# Tuning an antibody against a DUF3303 family protein

The antibody covers a patch of helix and neighbouring loops, rich in charged side chains, on a DUF3303 family protein from Chloroflexota. All structures and binding effects here are computed predictions, not experimental findings.

Target: MKFVLLWSLKAGVDQAKLAEVMRCRGEWKFPEGVRLLAEYWAPQNTPTVIDILEADDATALLVNTVGWIDVMEARIFPVVTWEEGLEKLGRLFA

Starting heavy and light variable domains: VH: EVQLVESGGGLVQPGGSLRLSCAASGFSIFSYHIHWVRQAPGKGLEWVAYIRLRGGNTDYADSVKGRFTISADTSKNTAYLQMNSLRAEDTAVYYCARFGFGEFVFSEEDVSYWGQGTLVTVSS VL: DIQMTQSPSSLSASVGDRVTITCRASQDISSALAWYQQKPGKAPKLLIYSADKLLSGVPSRFSGSGSGTDFTLTISSLQPEDFATYYCQQTKDDKTTFGQGTKVEIK

Predicted starting complex, target first:
């Protein structure tokens, strides 16, 4: 199942802490059951980072987000592709 | 100042157990990965294990899998290597280290640091 | 696992000589390669990180080059304090690995 994660830096994260966050992100390995599809960094803080990922279950998502709760806040919601949405909605209209 | 201090080395009989400690200061072990590397007398460097606390990842060299367990306590800023079923070939100086990965070294604060090593001797 | 093959295993050289040590990775590691110097009874000391970046305080006679699978450490003019064992380390994978070492001895 696919999800969008909208990440924002917590209050109090200064430039030095941001540099540490970037290094930690570069070294990060996604937990078992999580696969990154795309990641974008925005020129703002709400969000600062946008992840598109697949996750096997809620536990995999939890492990992924808890790894960053010291520095980031996340908003998470499930998504589908155009093709997946069309397939399901096409059944409805048929 | 970044420092890593190993302790817990000593003489142990084959089949015995030993726990090594790596006390870190000057950085948080949550923000960096701790590795154990060993060097047998007159031999080269052999990577043993790592722990990545952010994300909860561990891995081991094939030569120690199932016998050694790496762990950490963030409240003490300390990593541990539990060594069970020790063999004569495990005799070595054990270093703990924090390594800088090439793509992710943004400043010289991120380069590698090593402890002084602690000797483990496995002998009858 | 990524294997590192270092050569030569030892060499003899005189003060002032140009010394070249090579390291080959079993797969592409981009520039994720470090070089260390180790003297007896001491922990390894970092010389080069990211294949070609000289650590501050390391003499400019040391240089690193390479990318992908083939890497070289060069000492342009060997000094008495450079007689030591040298190791390469791949830093691409968290299961980091080392070359077997190159002992540089006085001729």
């Amino acid at each position: 199942m696919k999800f969008v994660l909208l990440w924002s830096l917590k209050a109090g994260v200064d430039q030095a802490k941001l540099a540490e966050v970037m290094r930690c992100r570069g070294e990060w390995k996604f937990p078992e059951g999580v696969r990154l599809l795309a990641e974008y960094w925005a020129p703002q803080n709400t969000p600062t980072v946008i992840d598109i990922l697949e996750a096997d279950d809620a536990t995999a998502l939890l492990v992924n987000t808890v790894g960053w709760i010291d520095v980031m806040e996340a908003r998470i919601f499930p998504v589908v592709t155009w093709e997946e949405g069309l397939e399901k909605l096409g059944r409805l209209f048929a | 100042e970044v420092q890593l201090v190993e302790s817990g080395g000593g003489l142990v009989q084959p089949g015995g157990s030993l726990r090594l400690s790596c006390a870190a200061s000057g950085f948080s072990i949550f923000s960096y990965h701790i590795h154990w590397v060993r060097q047998a007398p007159g031999k080269g460097l052999e990577w043993v294990a790592y722990i990545r606390l952010r994300g909860g990842n561990t891995d081991y060299a094939d030569s120690v899998k199932g016998r050694f367990t790496i762990s950490a306590d963030t409240s003490k800023n300390t990593a541990y290597l539990q060594m069970n079923s020790l063999r004569a070939e495990d005799t070595a100086v054990y270093y703990c280290a924090r390594f800088g990965f090439g793509e992710f070294v943004f400043s010289e604060e991120d380069v590698s640091y090593w402890g002084q090593g602690t000797l483990v001797t496995v002998s009858s | 696992d990524i294997q590192m093959t270092q050569s030569p295993s030892s060499l003899s050289a005189s003060v002032g000589d140009r010394v070249t040590i090579t390291c080959r990775a079993s797969q592409d590691i981009s520039s994720a390669l470090a070089w260390y110097q180790q003297k007896p009874g001491k922990a390894p000391k970092l010389l080069i990180y990211s294949a070609d970046k000289l650590l501050s305080g390391v003499p400019s006679r040391f240089s690193g080059s390479g990318s992908g699978t083939d890497f070289t450490l060069t000492i342009s003019s060997l000094q008495p304090e450079d007689f030591a064992t040298y190791y390469c380390q791949q830093t691409k994978d968290d299961k980091t690995t080392f070359g077997q070492g190159t002992k540089v001895e006085i001729k």

Numbering runs sequentially along each chain rather than following an antibody scheme. Each step modifies the current lead, the best design so far.

## 1. Heavy Asn57 to Ser, light Asp94 to Ser

Relative to the starting design, these swaps make the predicted interaction weaker. No reliable pose emerges. Heavy Asn57 only grazes target Lys29, whereas light Asp94 forms a salt bridge with it, so losing the acid is the likelier cause. Neither swap is kept.

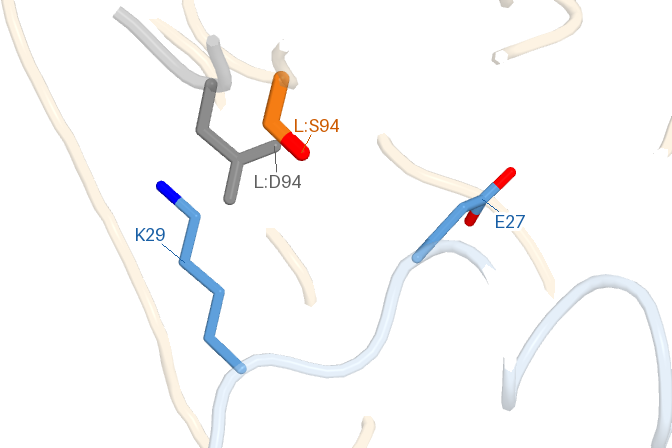
Light Asp94 to Ser, with the old side chain gray, the new one orange, and target Glu27 and Lys29 blue. Each close-up shows one of several predicted models, with close polar atoms joined by dashes; the description keeps to bonds found in a majority of the models.

## 2. Heavy Tyr32 to Trp, heavy Arg52 to Phe

Predicted binding with these swaps improves greatly. Heavy Trp32, in CDR-H1, lies against target Arg23 without the tyrosine's hydrogen bond. In CDR-H2, heavy Phe52 trades contacts with target Glu27 and Lys29 for packing on target Cys24, while heavy Arg54 gains a salt bridge to target Glu20. A broad ring suits arginine, and removing a positive charge near lysine may also help. Both swaps enter the current lead.

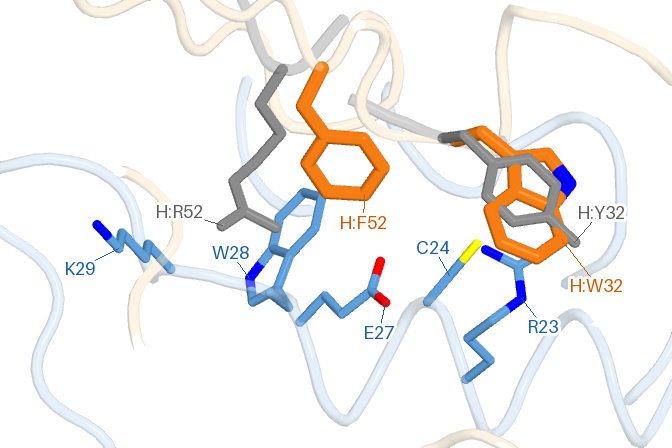
Heavy Tyr32 to Trp and Arg52 to Phe, with target Arg23, Cys24, Glu27 and Lys29.

## 3. Heavy Ser31 to Thr, heavy Phe104 to Leu

With this pair, modelled association is on par with the current lead. Heavy Thr31 loses a hydrogen bond to target Glu20 but reaches target Cys24, and heavy Leu104 lets go of target Glu27. The new packing may offset the losses. The lead is unchanged.

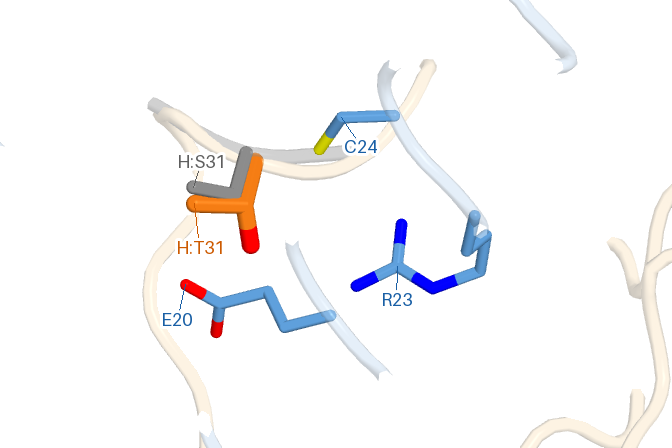
Heavy Ser31 to Thr, with target Glu20, Arg23 and Cys24.

## 4. Heavy Trp32 to Asp, heavy Phe106 to Gln

Given these swaps, the antibody is expected to bind far less readily. Two rings leave target Arg23, and heavy Gln106 finds no lasting contact. Heavy Asp32 forms a salt bridge with that arginine but sits near target Glu27, probably adding repulsion to the lost packing.

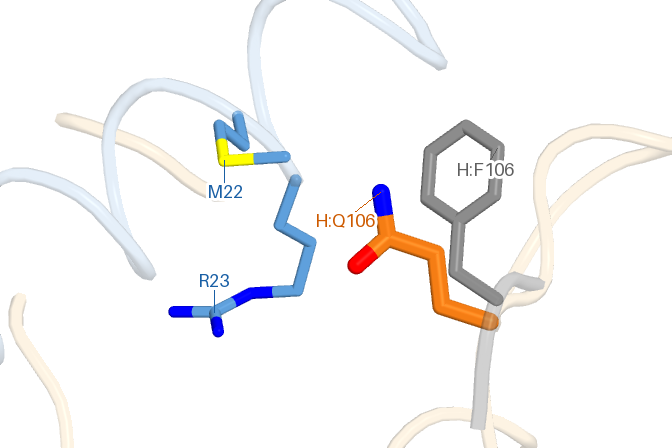
Heavy Phe106 to Gln near target Met22 and Arg23, with the old binder overlaid on the new pose.

## 5. Heavy Ser31 to Arg, heavy Arg54 to Ser

This sequence is predicted to bind much more loosely, and its placement is uncertain. In the lead, heavy Arg54 bridges target Glu20 and Asp70, which serine cannot do. Arginine may also be too bulky for heavy position 31.

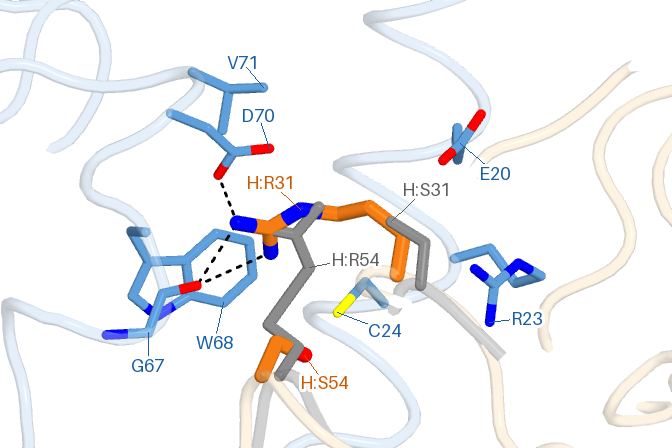
Heavy Ser31 to Arg and Arg54 to Ser, with target Glu20, Arg23 and Asp70.

## 6. Heavy Phe30 to Arg, light Asp94 to Glu

Compared with the current lead, these swaps weaken the computed interaction. Heavy Arg30 replaces packing on target Asp70 with a salt bridge and adds hydrogen bonds to nearby backbone, while light Glu94 still pairs with target Lys29. Heavy Phe52, however, slips off target Cys24, which may outweigh those gains.

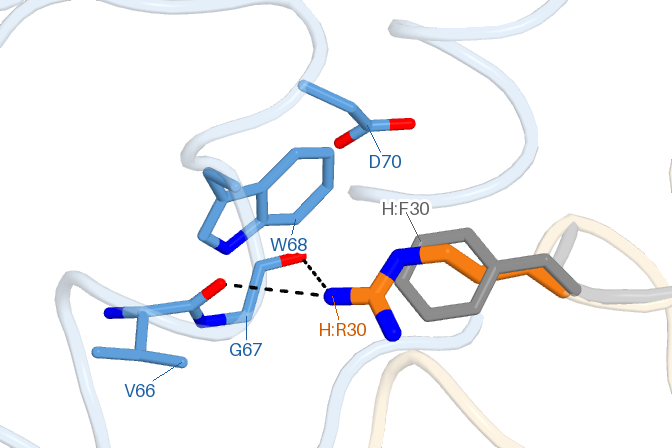
Heavy Phe30 to Arg, with target Val66, Gly67 and Asp70.

## 7. Heavy Phe104 to Tyr, heavy Phe106 to Trp

Modelled binding with these CDR-H3 swaps improves. Heavy Tyr104 retains the ring's packing and adds a hydrogen bond to the backbone of target Gly26. Heavy Trp106 extends beyond target Arg23 to Ala19 and Met22. Covering more of the helix plausibly helps, and both are carried forward.

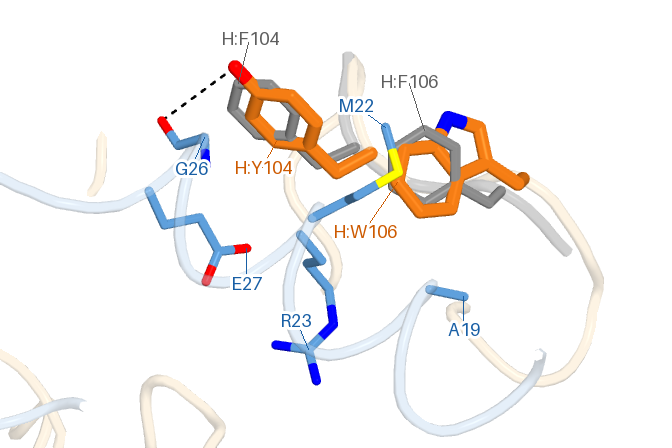
Heavy Phe104 to Tyr and Phe106 to Trp, with target Ala19, Met22, Arg23 and Gly26.

## 8. Heavy Ser31 to Arg, heavy His33 to Phe

For this variant, predicted association is strongly disfavored, with no dependable pose. In the lead, heavy Ser31 and His33 hydrogen-bond to target Glu20 and Glu27 respectively. A long arginine and a nonpolar ring could disrupt both bonds.

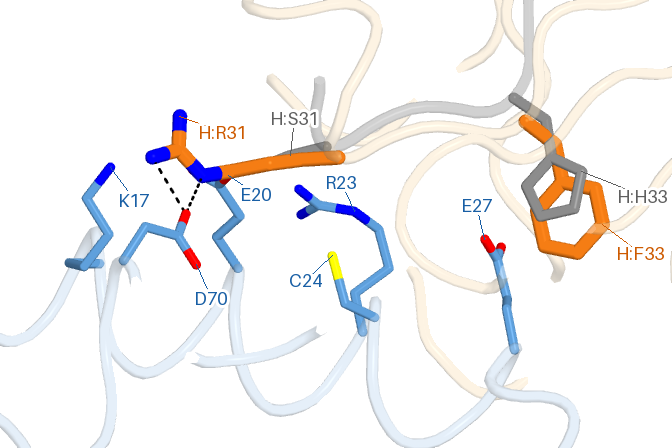
Heavy Ser31 to Arg and His33 to Phe, with target Glu20, Arg23 and Glu27.

## 9. Heavy Trp32 to Phe, heavy Tyr50 to Arg

So altered, the antibody is expected to bind much less readily. Heavy Phe32 still meets target Arg23 and adds Glu20, while heavy position 50 loses a marginal contact with target Lys29. These contacts explain little, though a smaller ring or added positive charge could be costly.

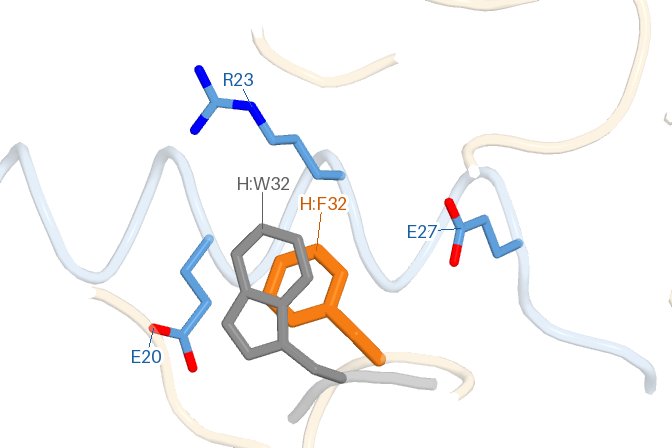
Heavy Trp32 to Phe, with target Glu20, Arg23 and Glu27.

## 10. Heavy Ser107 to Asn, light Ser31 to Lys

The sequence with these swaps is predicted to bind more tightly and becomes the current lead. Neither position touches the target consistently before or after, so direct contacts do not explain the gain.

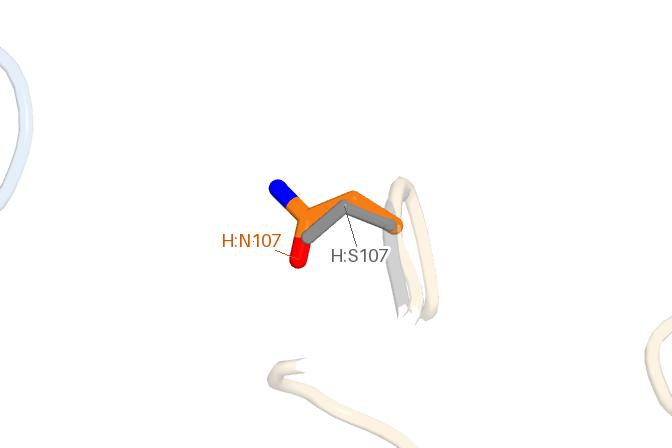
Heavy Ser107 to Asn, with no target residue close enough to draw.

## 11. Heavy Trp32 to Glu, heavy Trp106 to Phe

Against the current lead, this pair makes the modelled interaction far weaker. Heavy Glu32 exchanges packing on target Arg23 for a salt bridge, and heavy Phe106 falls short of target Ala19. As in step 4, charge pairing seems a poor substitute for aromatic coverage.

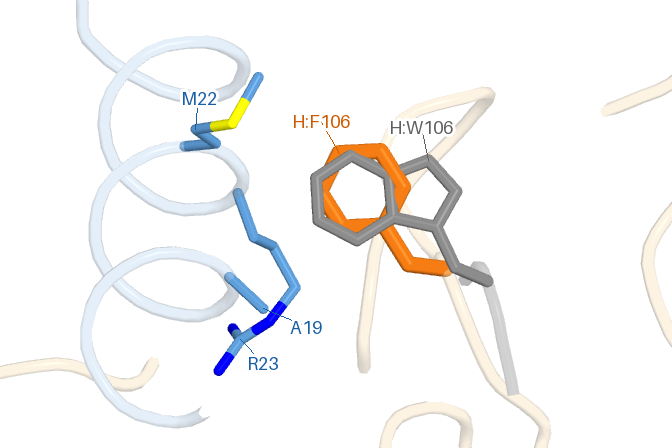
Heavy Trp106 to Phe, with target Ala19, Met22 and Arg23.

## 12. Heavy His33 to Tyr, heavy Arg54 to Val

Computed binding with these swaps worsens sharply, leaving no trustworthy pose. Valine cannot reproduce the salt bridges to target Glu20 and Asp70, and tyrosine may not fit where histidine meets target Glu27.

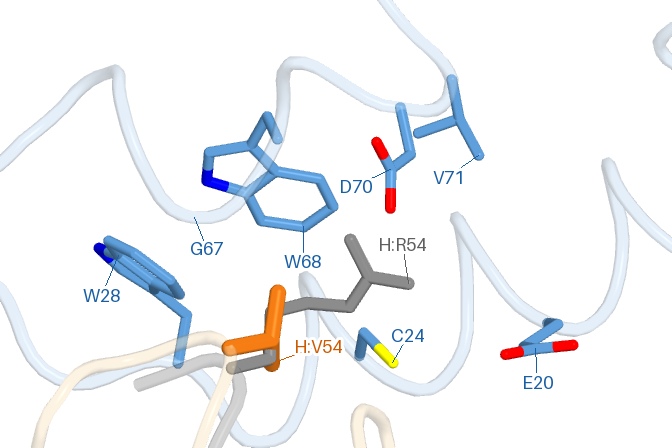
Heavy Arg54 to Val, with target Glu20, Cys24, Trp68 and Asp70.

## 13. Heavy Phe52 to Ser, heavy Gly55 to Ser

With both serines, predicted association is heavily disfavored. Heavy Ser55 settles against target Trp28, but heavy Ser52 loses target Cys24. Neighbouring bonds to target Glu20 and Glu27 also vanish, suggesting that the ring, the flexible glycine or both help organize the site.

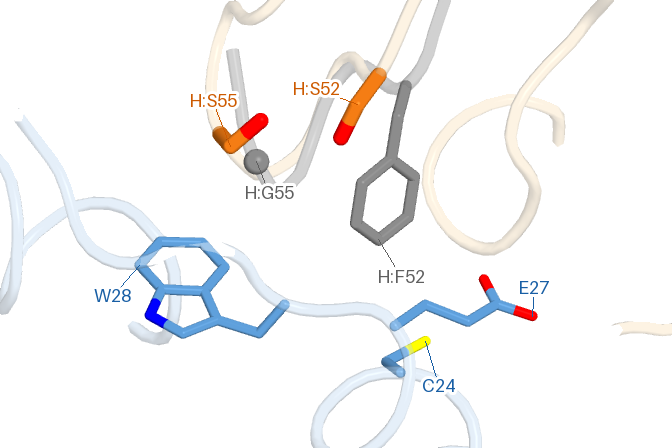
Heavy Phe52 to Ser and Gly55 to Ser, with target Cys24, Glu27 and Trp28.

## 14. Heavy Ser31 to Asp, heavy Phe52 to Leu

Carrying these swaps, the antibody is expected to bind far less readily and cannot be placed reliably. Aspartate may repel target Glu20, and leucine may cover target Cys24 less well than a flat ring.

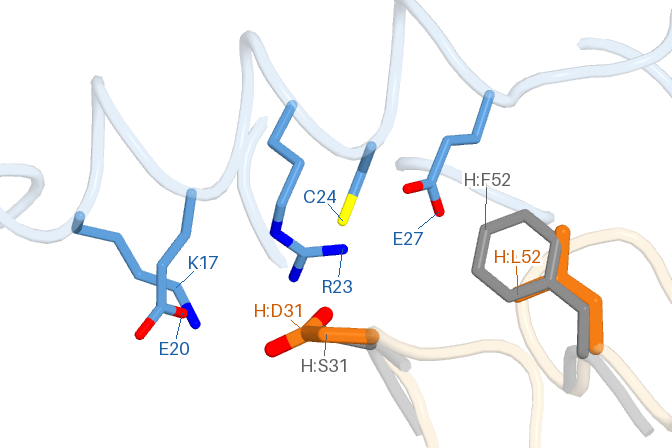
Heavy Ser31 to Asp and Phe52 to Leu, with target Glu20, Arg23 and Cys24.

## 15. Heavy Ser28 to Thr, light Asp94 to Tyr

This sequence is modelled as binding much more loosely. Heavy position 28 makes no stable contact either way. Light Tyr94 rests on target Glu27 but gives up the salt bridge to target Lys29, the probable cost.

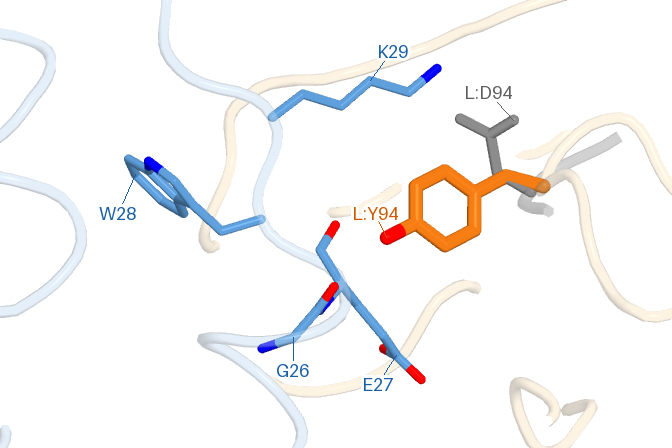
Light Asp94 to Tyr, with target Glu27 and Lys29.

## 16. Heavy His33 to Pro, heavy Gly100 to Asp

Relative to the current lead, these swaps greatly weaken the predicted interaction. No convincing pose results. Proline cannot supply histidine's hydrogen bond to target Glu27, and heavy Asp100 may bring a repelling charge toward that same acid.

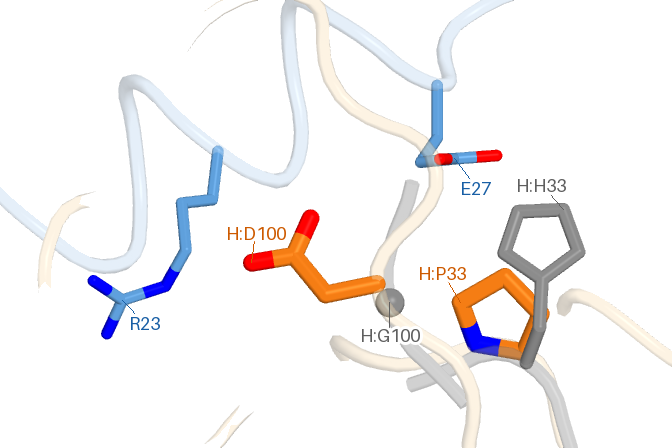
Heavy His33 to Pro and Gly100 to Asp, with target Arg23 and Glu27.

## 17. Heavy Tyr104 to Phe, light Asp94 to Tyr

Expected binding with this pair worsens greatly. The salt bridge to target Lys29 goes again, and heavy positions 101 and 104 both lose target Glu27. The resemblance to step 15 points toward the light-chain swap without isolating it.

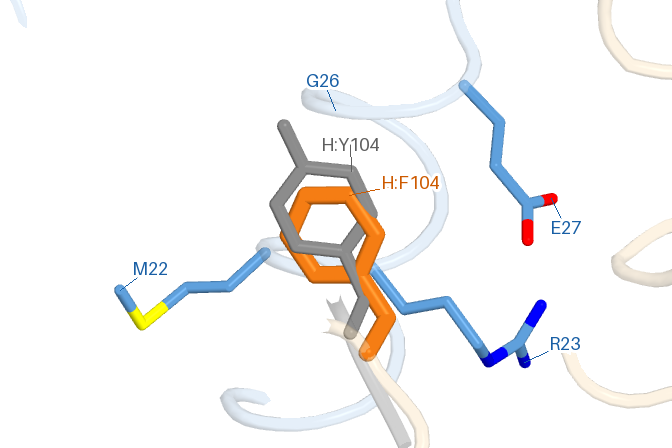
Heavy Tyr104 to Phe, with target Arg23, Gly26 and Glu27.

## 18. Heavy Phe30 to Met, heavy Tyr50 to Glu

For this binder, computed association is strongly disfavored. Heavy Met30, like the phenylalanine, only brushes target Gly67, and heavy Glu50 forms no steady pair with target Lys29. The backbone of heavy Phe101 loses its hydrogen bond to target Glu27, but the size of the drop remains largely unexplained.

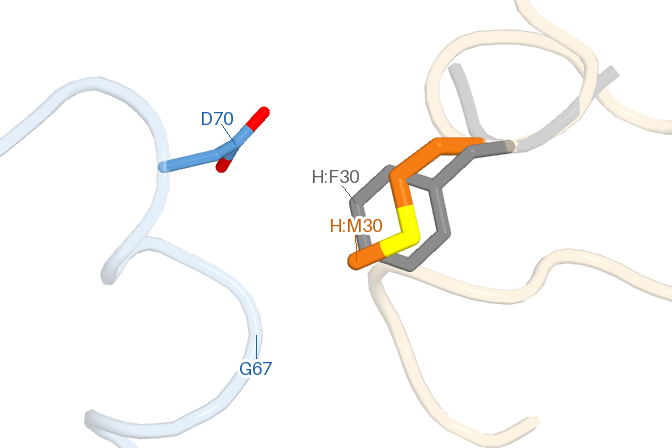
Heavy Phe30 to Met, with target Gly67 and Asp70.

## What the target wants

The best design comes from step 10 and is predicted to bind far better than the start, with a confidently modelled interface. It carries heavy Trp32, Phe52, Tyr104, Trp106 and Asn107, plus light Lys31.

Final sequence: VH: EVQLVESGGGLVQPGGSLRLSCAASGFSIFSWHIHWVRQAPGKGLEWVAYIFLRGGNTDYADSVKGRFTISADTSKNTAYLQMNSLRAEDTAVYYCARFGFGEYVWNEEDVSYWGQGTLVTVSS VL: DIQMTQSPSSLSASVGDRVTITCRASQDISKALAWYQQKPGKAPKLLIYSADKLLSGVPSRFSGSGSGTDFTLTISSLQPEDFATYYCQQTKDDKTTFGQGTKVEIK

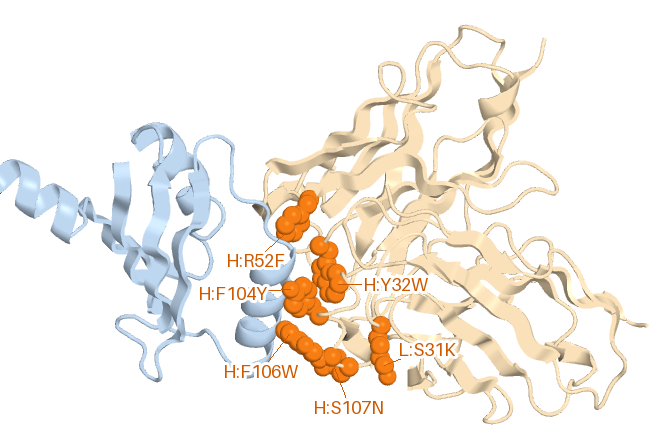
The final complex, with the target pale blue, the binder pale orange and changed side chains as orange spheres.

Because the swaps come in pairs, preferences at single positions are inferences. The predictions favor large aromatics at heavy 32, 104 and 106 around target Arg23, and phenylalanine at heavy 52 against target Cys24. Polar partners surround that core: heavy Arg54 for target Glu20 and Asp70, heavy His33 and the heavy Phe101 backbone for target Glu27, and light Asp94 for target Lys29. Heavy 31 suits a small hydroxyl side chain, serine or threonine.

The predictions disfavor charges at heavy 31 or 50, acids at heavy 32, smaller side chains in the aromatic core, and removal of the polar partners. On this surface, a new salt bridge is not expected to repay lost aromatic packing.